# A nanobody against a Knr4/Smi1-like domain

A phenylalanine on one of the target's helices was the landmark of this site, an aromatic ring in a neighbourhood of tyrosines and acidic side chains. The target was a Knr4/Smi1-like domain-containing protein from Paenibacillus, possibly just one domain of it, and the binder was a 116-residue nanobody.

Target sequence: MEVTNVHIAALEKALNVKFPSKYSEEMEYISKKISSGNKLVLNNGEDSISIKRVLDMDCEKEESIFQVYTEFRDLMKDGSIPIVNAGYDDYICLYFIDRKLPPKVILWCYERSFESIDYAIFPLAETFEEFIDRIEQVDV

Starting nanobody: QVQLQESGGGLVQAGGSLRLSCVASGRIDDSNTMVWFRQAPGKERKFVAAITARGTGYAESVKGRFTISRDNAKNTVHLQMNSLKPEDTAVYYCHSRNGEEGKSYWGKGTQVTVSS

Modelled complex:
Amino acid sequence: MEVTNVHIAALEKALNVKFPSKYSEEMEYISKKISSGNKLVLNNGEDSISIKRVLDMDCEKEESIFQVYTEFRDLMKDGSIPIVNAGYDDYICLYFIDRKLPPKVILWCYERSFESIDYAIFPLAETFEEFIDRIEQVDV
Amino acid sequence: QVQLQESGGGLVQAGGSLRLSCVASGRIDDSNTMVWFRQAPGKERKFVAAITARGTGYAESVKGRFTISRDNAKNTVHLQMNSLKPEDTAVYYCHSRNGEEGKSYWGKGTQVTVSS
Repeated sequence: MEVTNVHIAALEKALNVKFPSKYSEEMEYISKKISSGNKLVLNNGEDSISIKRVLDMDCEKEESIFQVYTEFRDLMKDGSIPIVNAGYDDYICLYFIDRKLPPKVILWCYERSFESIDYAIFPLAETFEEFIDRIEQVDV
Repeated sequence: QVQLQESGGGLVQAGGSLRLSCVASGRIDDSNTMVWFRQAPGKERKFVAAITARGTGYAESVKGRFTISRDNAKNTVHLQMNSLKPEDTAVYYCHSRNGEEGKSYWGKGTQVTVSS
């Protein structure tokens, strides 16, 4: 991770986590594909989960990792860092069981969180690399 | 741009009731998620109640005492608060979320003070 990714460094300090290796590269590529008009999904067997918007790494942006985290902190499981909007108010999150270890990837469903935090969480991938490997373009 | 204005706060004795209202300047309907949050002095903002197209939800601490409702024709959301306790003392904020845009709108808050 080089100085050129100042936003990730700021997030790591603010959130007390270590983002996965190559996080910014992978997510910038995904964001660029979406902005170019491609539809992306996470392959989840019979179902797929939309990759609608990559949350901005710049803490000053309205739909950024930091802003979404701070807005919804009370309704998320501890260690959840939102990274992708999966449609409406559902978010794909990095999930840090141990903040010093690599995270898992989960889906967090905002409306379900009103009933309970555990009801709102769906496992997606054991690693960030697995999550990236399962992203597919639709209607190429 | 949505503007939210809360009203109905005030000072009330423990065991009493208050009804909060939140009026929106723009159209709100079942596609908007409307939420009441509260913040006690020196504490983090906490979820109180929400109303969505699919139903309502409540924080455990207010279940059975508070009821959220909305009147889409009047662009208004209400929070009926019964059996109030000193622990309910806080500024209550109305919140509207448009998930398609990724935008949230907040009211300025209304103070509720419950005396023992």

All structures and binding effects described here were predicted, not measured. Numbering runs sequentially along each chain, without an antibody scheme. Each variant was built on the current lead, the best design up to that point, and compared with it.

## CDR2 and the core of CDR3

The first variant was Ala50→Leu in CDR2, where the alanine rested against that landmark, target Phe114. In summary, it was a large predicted setback. No reliable binding arrangement emerged, suggesting that the space beside the ring was too tight for leucine.

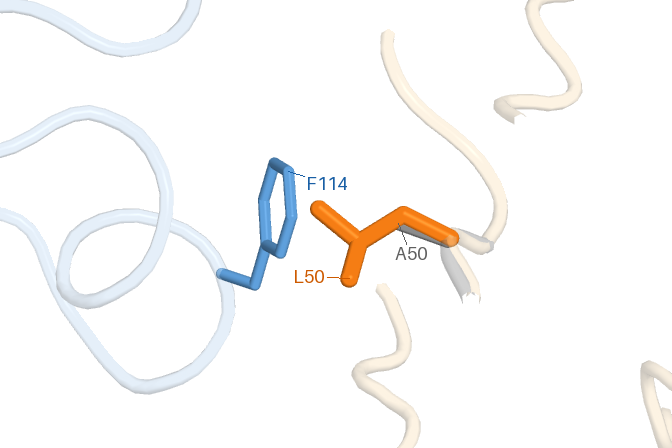
Ala50→Leu is overlaid on the earlier pose by target Phe114, with the old side chain gray, the new one orange and target residues blue. The close-ups each come from a single predicted structure, whose polar contacts are dashed; the discussion ignores those that don't recur across predictions.

Arg97→Ser changed a CDR3 arginine that formed salt bridges with target Glu71 and Asp89, lay against Phe72 and hydrogen-bonded to Tyr91. It is worth a look because it severely impaired predicted binding. The complex could not be modelled with confidence; serine presumably lacked both the reach and the charge for this acidic patch.

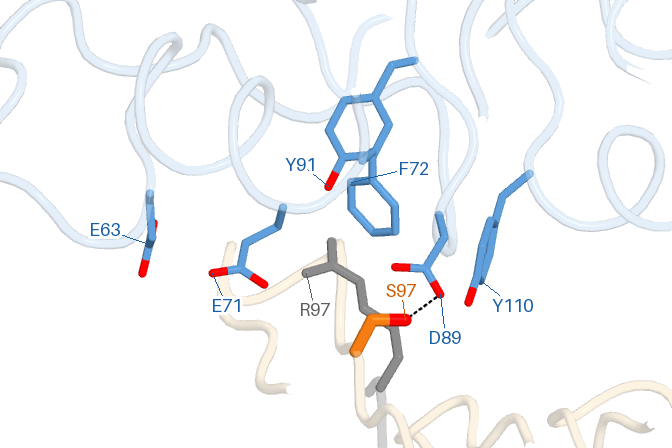
Arg97→Ser is shown with target Glu71, Phe72, Asp89 and Tyr91.

Tyr58→Leu replaced a CDR2 residue that only grazed target Phe114. It was flagged as probably neutral for predicted affinity. Leucine made equally marginal contact, so the tyrosine ring seemed to contribute little.

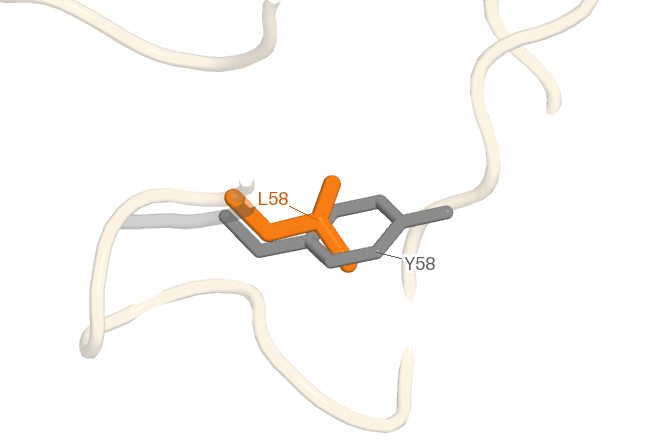
Tyr58→Leu is shown with no target residue near enough to draw.

Ser31→Phe/Tyr58→Gly paired the same position with a CDR1 serine that had no lasting contact with the target. The predicted result was an improvement, and this variant became the current lead. Phe31 found no stable partner and Gly58 merely brushed target Phe114, so the contacts did not explain the gain, and neither mutation could be credited alone.

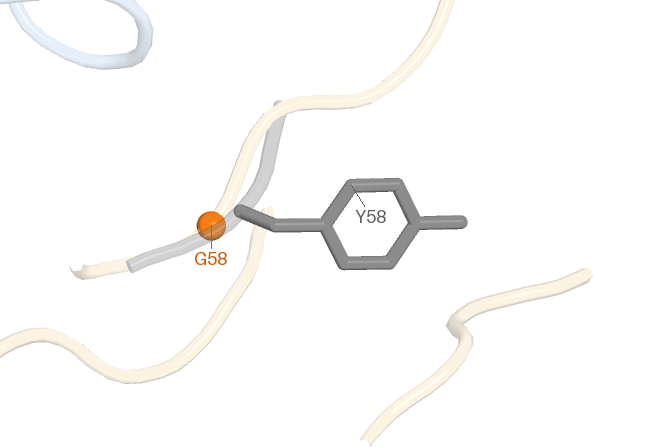
Tyr58→Gly is shown with no target residue in drawing range.

Arg97→Tyr/Gly99→Lys altered the arginine, which now also paired with target Glu63, and a CDR3 glycine whose backbone hydrogen-bonded to target Arg53. The pair merits attention because it sharply weakened predicted binding. No dependable pose was found. Losing the arginine's salt bridges was a plausible cause, though the lysine may have contributed.

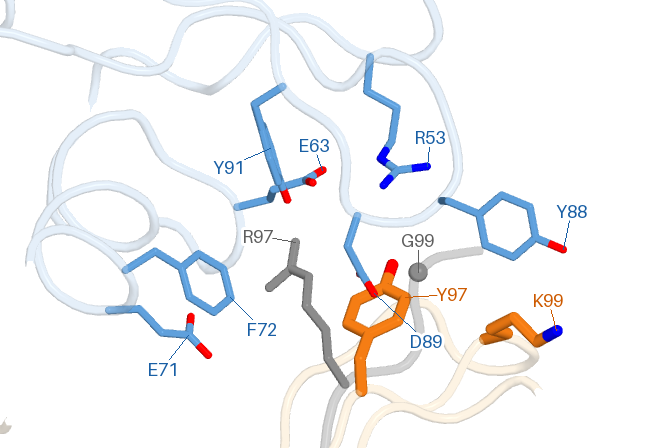
Arg97→Tyr/Gly99→Lys is overlaid on the earlier pose near target Arg53, Glu63, Glu71 and Asp89.

Arg54→Asp/Arg97→Tyr combined that tyrosine substitution with a change to the CDR2 arginine that paired with target Glu111. The prediction flagged a loss of affinity. Asp54 had no lasting partner, while Tyr97 lay against target Phe72 and Tyr110 and kept the hydrogen bond to Tyr91. Tyrosine apparently could supply packing but not charge pairing, although both mutations removed salt bridges and either could have been responsible.

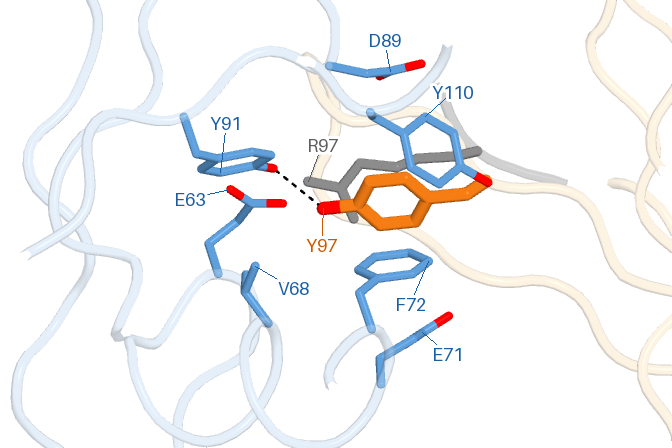
Arg97→Tyr is shown among target Glu63, Phe72, Asp89, Tyr91 and Tyr110.

## CDR3 and its neighbours around target Tyr88

Gly102→His added a side chain where CDR3 only skimmed target Arg53 and Glu63. It amounted to a predicted improvement and became the current lead. His102 settled against target Glu63 and Tyr88 and hydrogen-bonded to the Tyr88 backbone, while the binder's backbone bonds to target Arg53 disappeared. A ring able both to pack and to hydrogen-bond probably suited these partly polar loops.

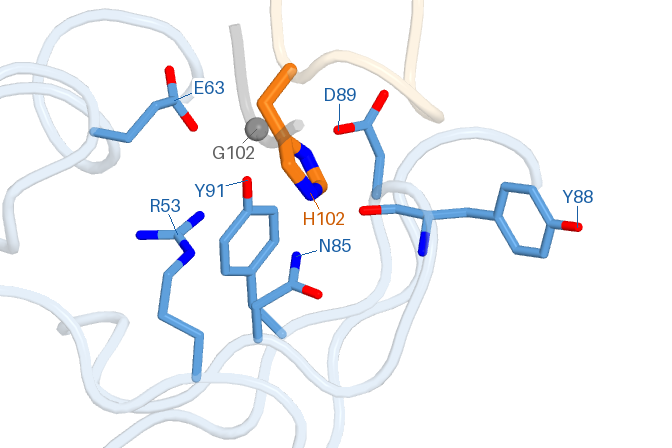
Gly102→His is shown beside target Arg53, Glu63 and Tyr88.

Thr33→Val/Gly99→Ile changed a CDR1 threonine lying against target Tyr110 and Phe114, and a glycine now only lightly touching target Tyr88 and Asp89. It deserves a look because it strengthened predicted binding, and it became the current lead. Val33 kept the threonine's contacts, Ile99 nestled against target Tyr88, Asp89 and Tyr110, and the binder's Phe31 reached Tyr88. Greater nonpolar coverage of these rings was the likely benefit, with the credit undivided between the mutations.

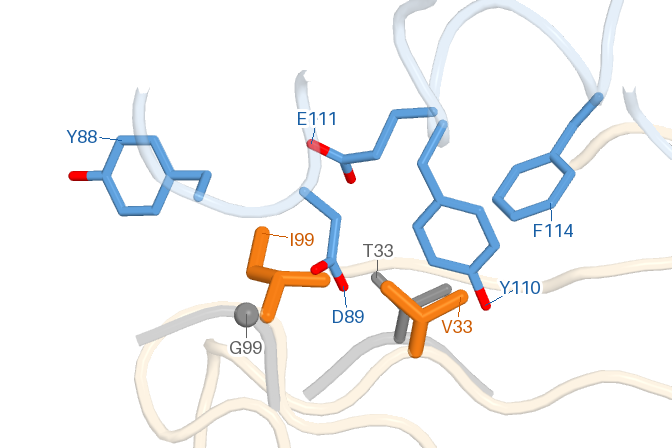
Thr33→Val/Gly99→Ile is shown with target Tyr88, Asp89, Tyr110 and Phe114.

Ser104→Phe replaced a CDR3 serine hydrogen-bonded to target Glu71. The flag here was a large predicted loss of affinity. The nanobody could no longer be placed reliably, perhaps because a bulky ring crowded the carboxylate while offering it no hydrogen bond.

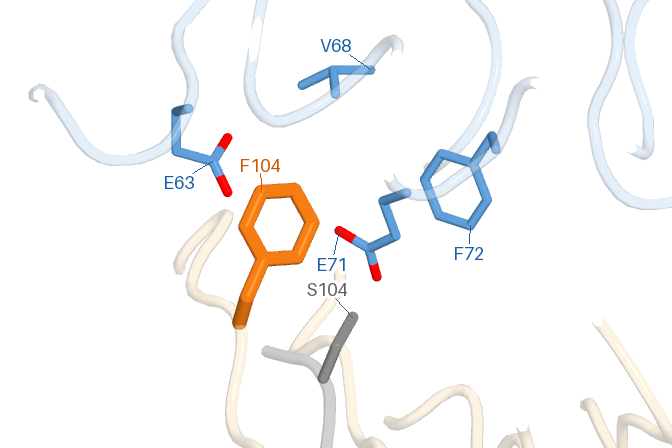
Ser104→Phe is shown near target Glu63, Val68, Glu71 and Phe72.

Gly58→Tyr/Ile99→Arg changed the glycine, by now in a backbone-to-backbone hydrogen bond with target Phe114, and the isoleucine lying against target Tyr88, Asp89 and Tyr110. Overall, it was a major predicted setback. Tyr58 lost the backbone bond, and Arg99 gained a salt bridge to target Glu111 but left Tyr110. The new charge pair apparently did not repay the changes, though this variant could not apportion the damage.

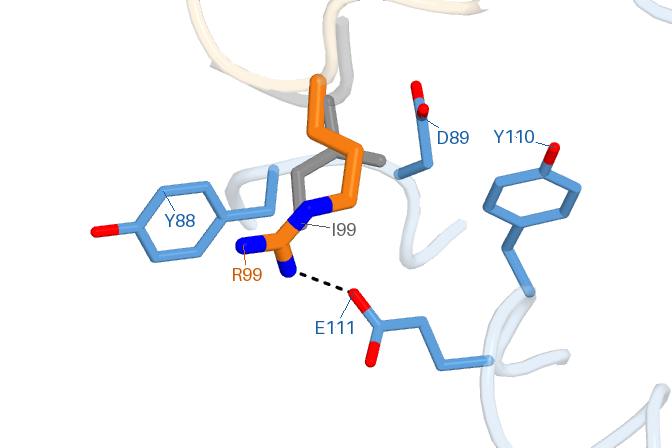
Ile99→Arg is shown with target Tyr88, Asp89, Tyr110 and Glu111.

## CDR1 and position 99 against the aromatic rings

Phe31→Ile/Val35→Ile changed the binder's ring beside target Tyr88 and a valine at the fringe of target Tyr110 and Phe114. It is instructive because it greatly impaired predicted binding. Ile31 still met Tyr88 and Ile35 pressed against Phe114, but binder His95 and Arg97 lost their hydrogen bonds to target Glu71 and Tyr91, respectively. Extra bulk at 35 may have disturbed CDR3, although the loss of the ring could also have mattered.

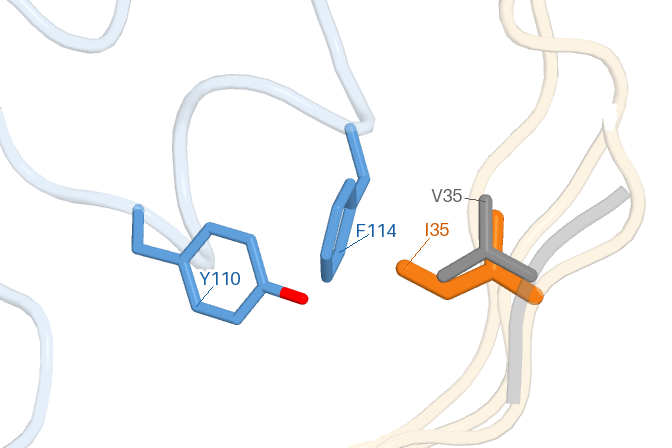
Val35→Ile is shown with target Tyr110 and Phe114.

Val33→Leu/Ile99→Lys altered the valine against target Tyr110 and Phe114 and the isoleucine against target Tyr88, Asp89 and Tyr110. It was flagged for a steep drop in predicted affinity. Leu33 kept the valine's partners, but Lys99 retained only Tyr88, and binder Phe31 and Arg54 lost their contacts. A flexible, charged chain probably filled this spot poorly, though leucine's share was unknown.

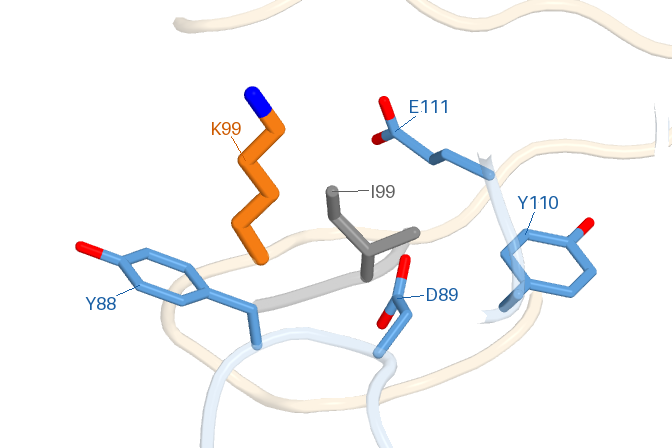
Ile99→Lys is shown with target Tyr88, Asp89, Tyr110 and Glu111.

Ile99→Arg then changed that same isoleucine on its own. The prediction came to a large setback. Arg99 kept the contacts with target Tyr88, Asp89 and Tyr110 and added a salt bridge to Glu111, so no missing contact at this position explained the result. Partly burying a charge among aromatic rings may have cost more than the bridge returned. This mutation alone could also account for the outcome of Gly58→Tyr/Ile99→Arg.

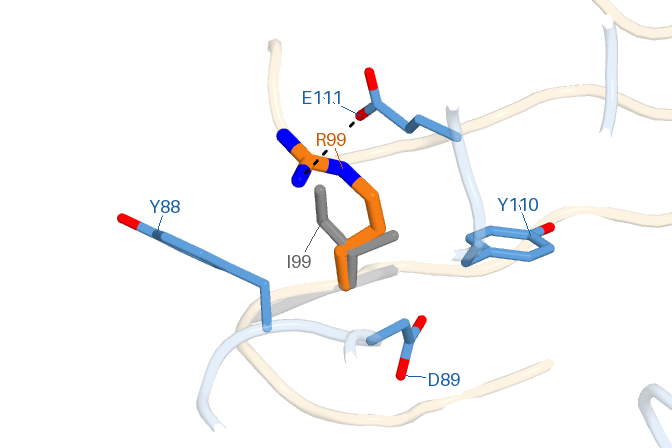
Ile99→Arg alone is shown among target Tyr88, Asp89, Tyr110 and Glu111.

## The helices bearing target Glu71 and Phe114

Arg54→Lys/Gly58→Ser changed the CDR2 residues that made the salt bridge to target Glu111 and the backbone bond to Phe114. It is worth noting because it left predicted binding about where it was, and the current lead was retained. Both interactions vanished, while binder Glu44 gained a salt bridge to target Arg73. The lost contacts were probably dispensable, or were offset by the new one.

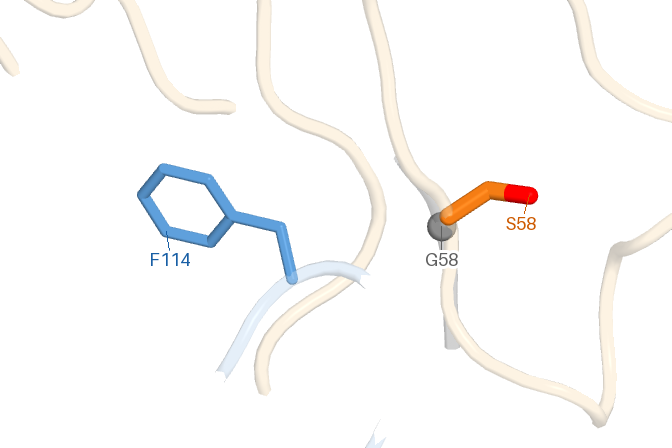
Gly58→Ser is shown beside target Phe114.

Val33→Tyr/Arg97→Leu replaced the valine against target Tyr110 and Phe114 and the arginine that engaged target Glu63, Asp89, Phe72, Tyr91 and Tyr110. The flag was a severe loss of predicted affinity. No trustworthy pose resulted. Leucine could not replace the arginine's polar bonds, and tyrosine may have been too large for position 33, but the effects were not separable.

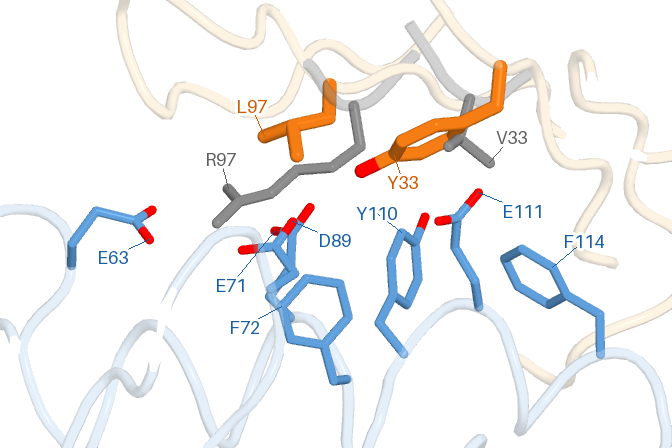
Val33→Tyr/Arg97→Leu is overlaid on the earlier pose near target Glu63, Asp89, Tyr110 and Phe114.

Gly57→Ser/His95→Tyr changed a CDR2 glycine at the edge of target Phe114 and a CDR3 histidine hydrogen-bonded to target Glu71. In sum, it was a large predicted setback. The nanobody shifted: Ser57 had no stable partner, and Tyr95 gave up Glu71 for target Leu75 and Tyr110, hydrogen-bonding to the latter. Binder Phe31, Phe47 and Thr52 lost contact with target Tyr88, Leu75 and Phe114, respectively. The larger ring may have forced the move, though it was not tested alone.

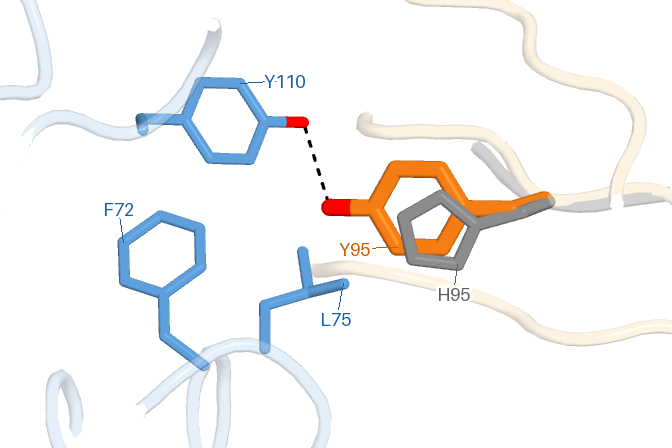
His95→Tyr is shown with target Phe72, Leu75 and Tyr110, with the old binder overlaid on the new pose.

## The whole interface

The best design carried Ser31→Phe/Thr33→Val/Tyr58→Gly/Gly99→Ile/Gly102→His. It was predicted to bind far better than the starting nanobody, with a confidently modelled interface.

Final nanobody: QVQLQESGGGLVQAGGSLRLSCVASGRIDDFNVMVWFRQAPGKERKFVAAITARGTGGAESVKGRFTISRDNAKNTVHLQMNSLKPEDTAVYYCHSRNIEEHKSYWGKGTQVTVSS

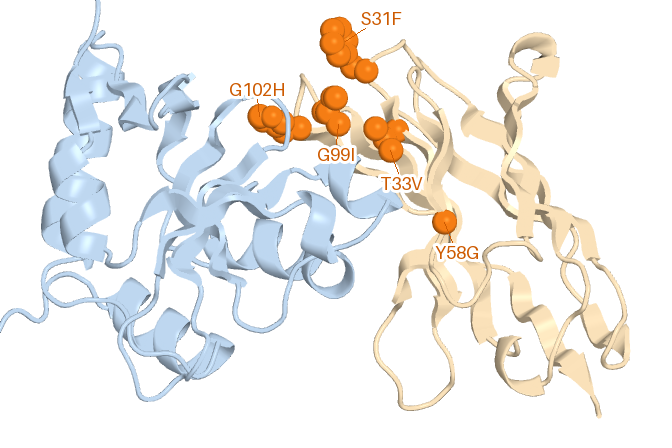
The final complex is shown with the target pale blue, the binder pale orange and the side chains that differ from the start as orange spheres.

The predictions favored a compact, largely nonpolar surface over the target's aromatic residues. Binder Val33, Ala50, Thr52 and framework Phe47 surrounded target Phe114, while Ile99 covered target Tyr88 and Tyr110, with Phe31 alongside. Framework Phe37, Arg45 and Phe47 also met target Asp74.

For the acidic patch, they favored arginine at binder position 97, reaching target Glu63, Asp89 and Tyr91; every variant that replaced it fared worse. They also favored modestly sized hydrogen-bonding side chains nearby, with His95 and Ser104 facing target Glu71 and His102 reaching the backbone of target Tyr88. Positions 54 and 58 appeared more tolerant.

The predictions argued against extra bulk at binder positions 50 and 104 and, less certainly because those mutations came in pairs, at 33, 35 and 95. They also disfavored positive charge at 99, where isoleucine was preferred even to an arginine that formed a salt bridge.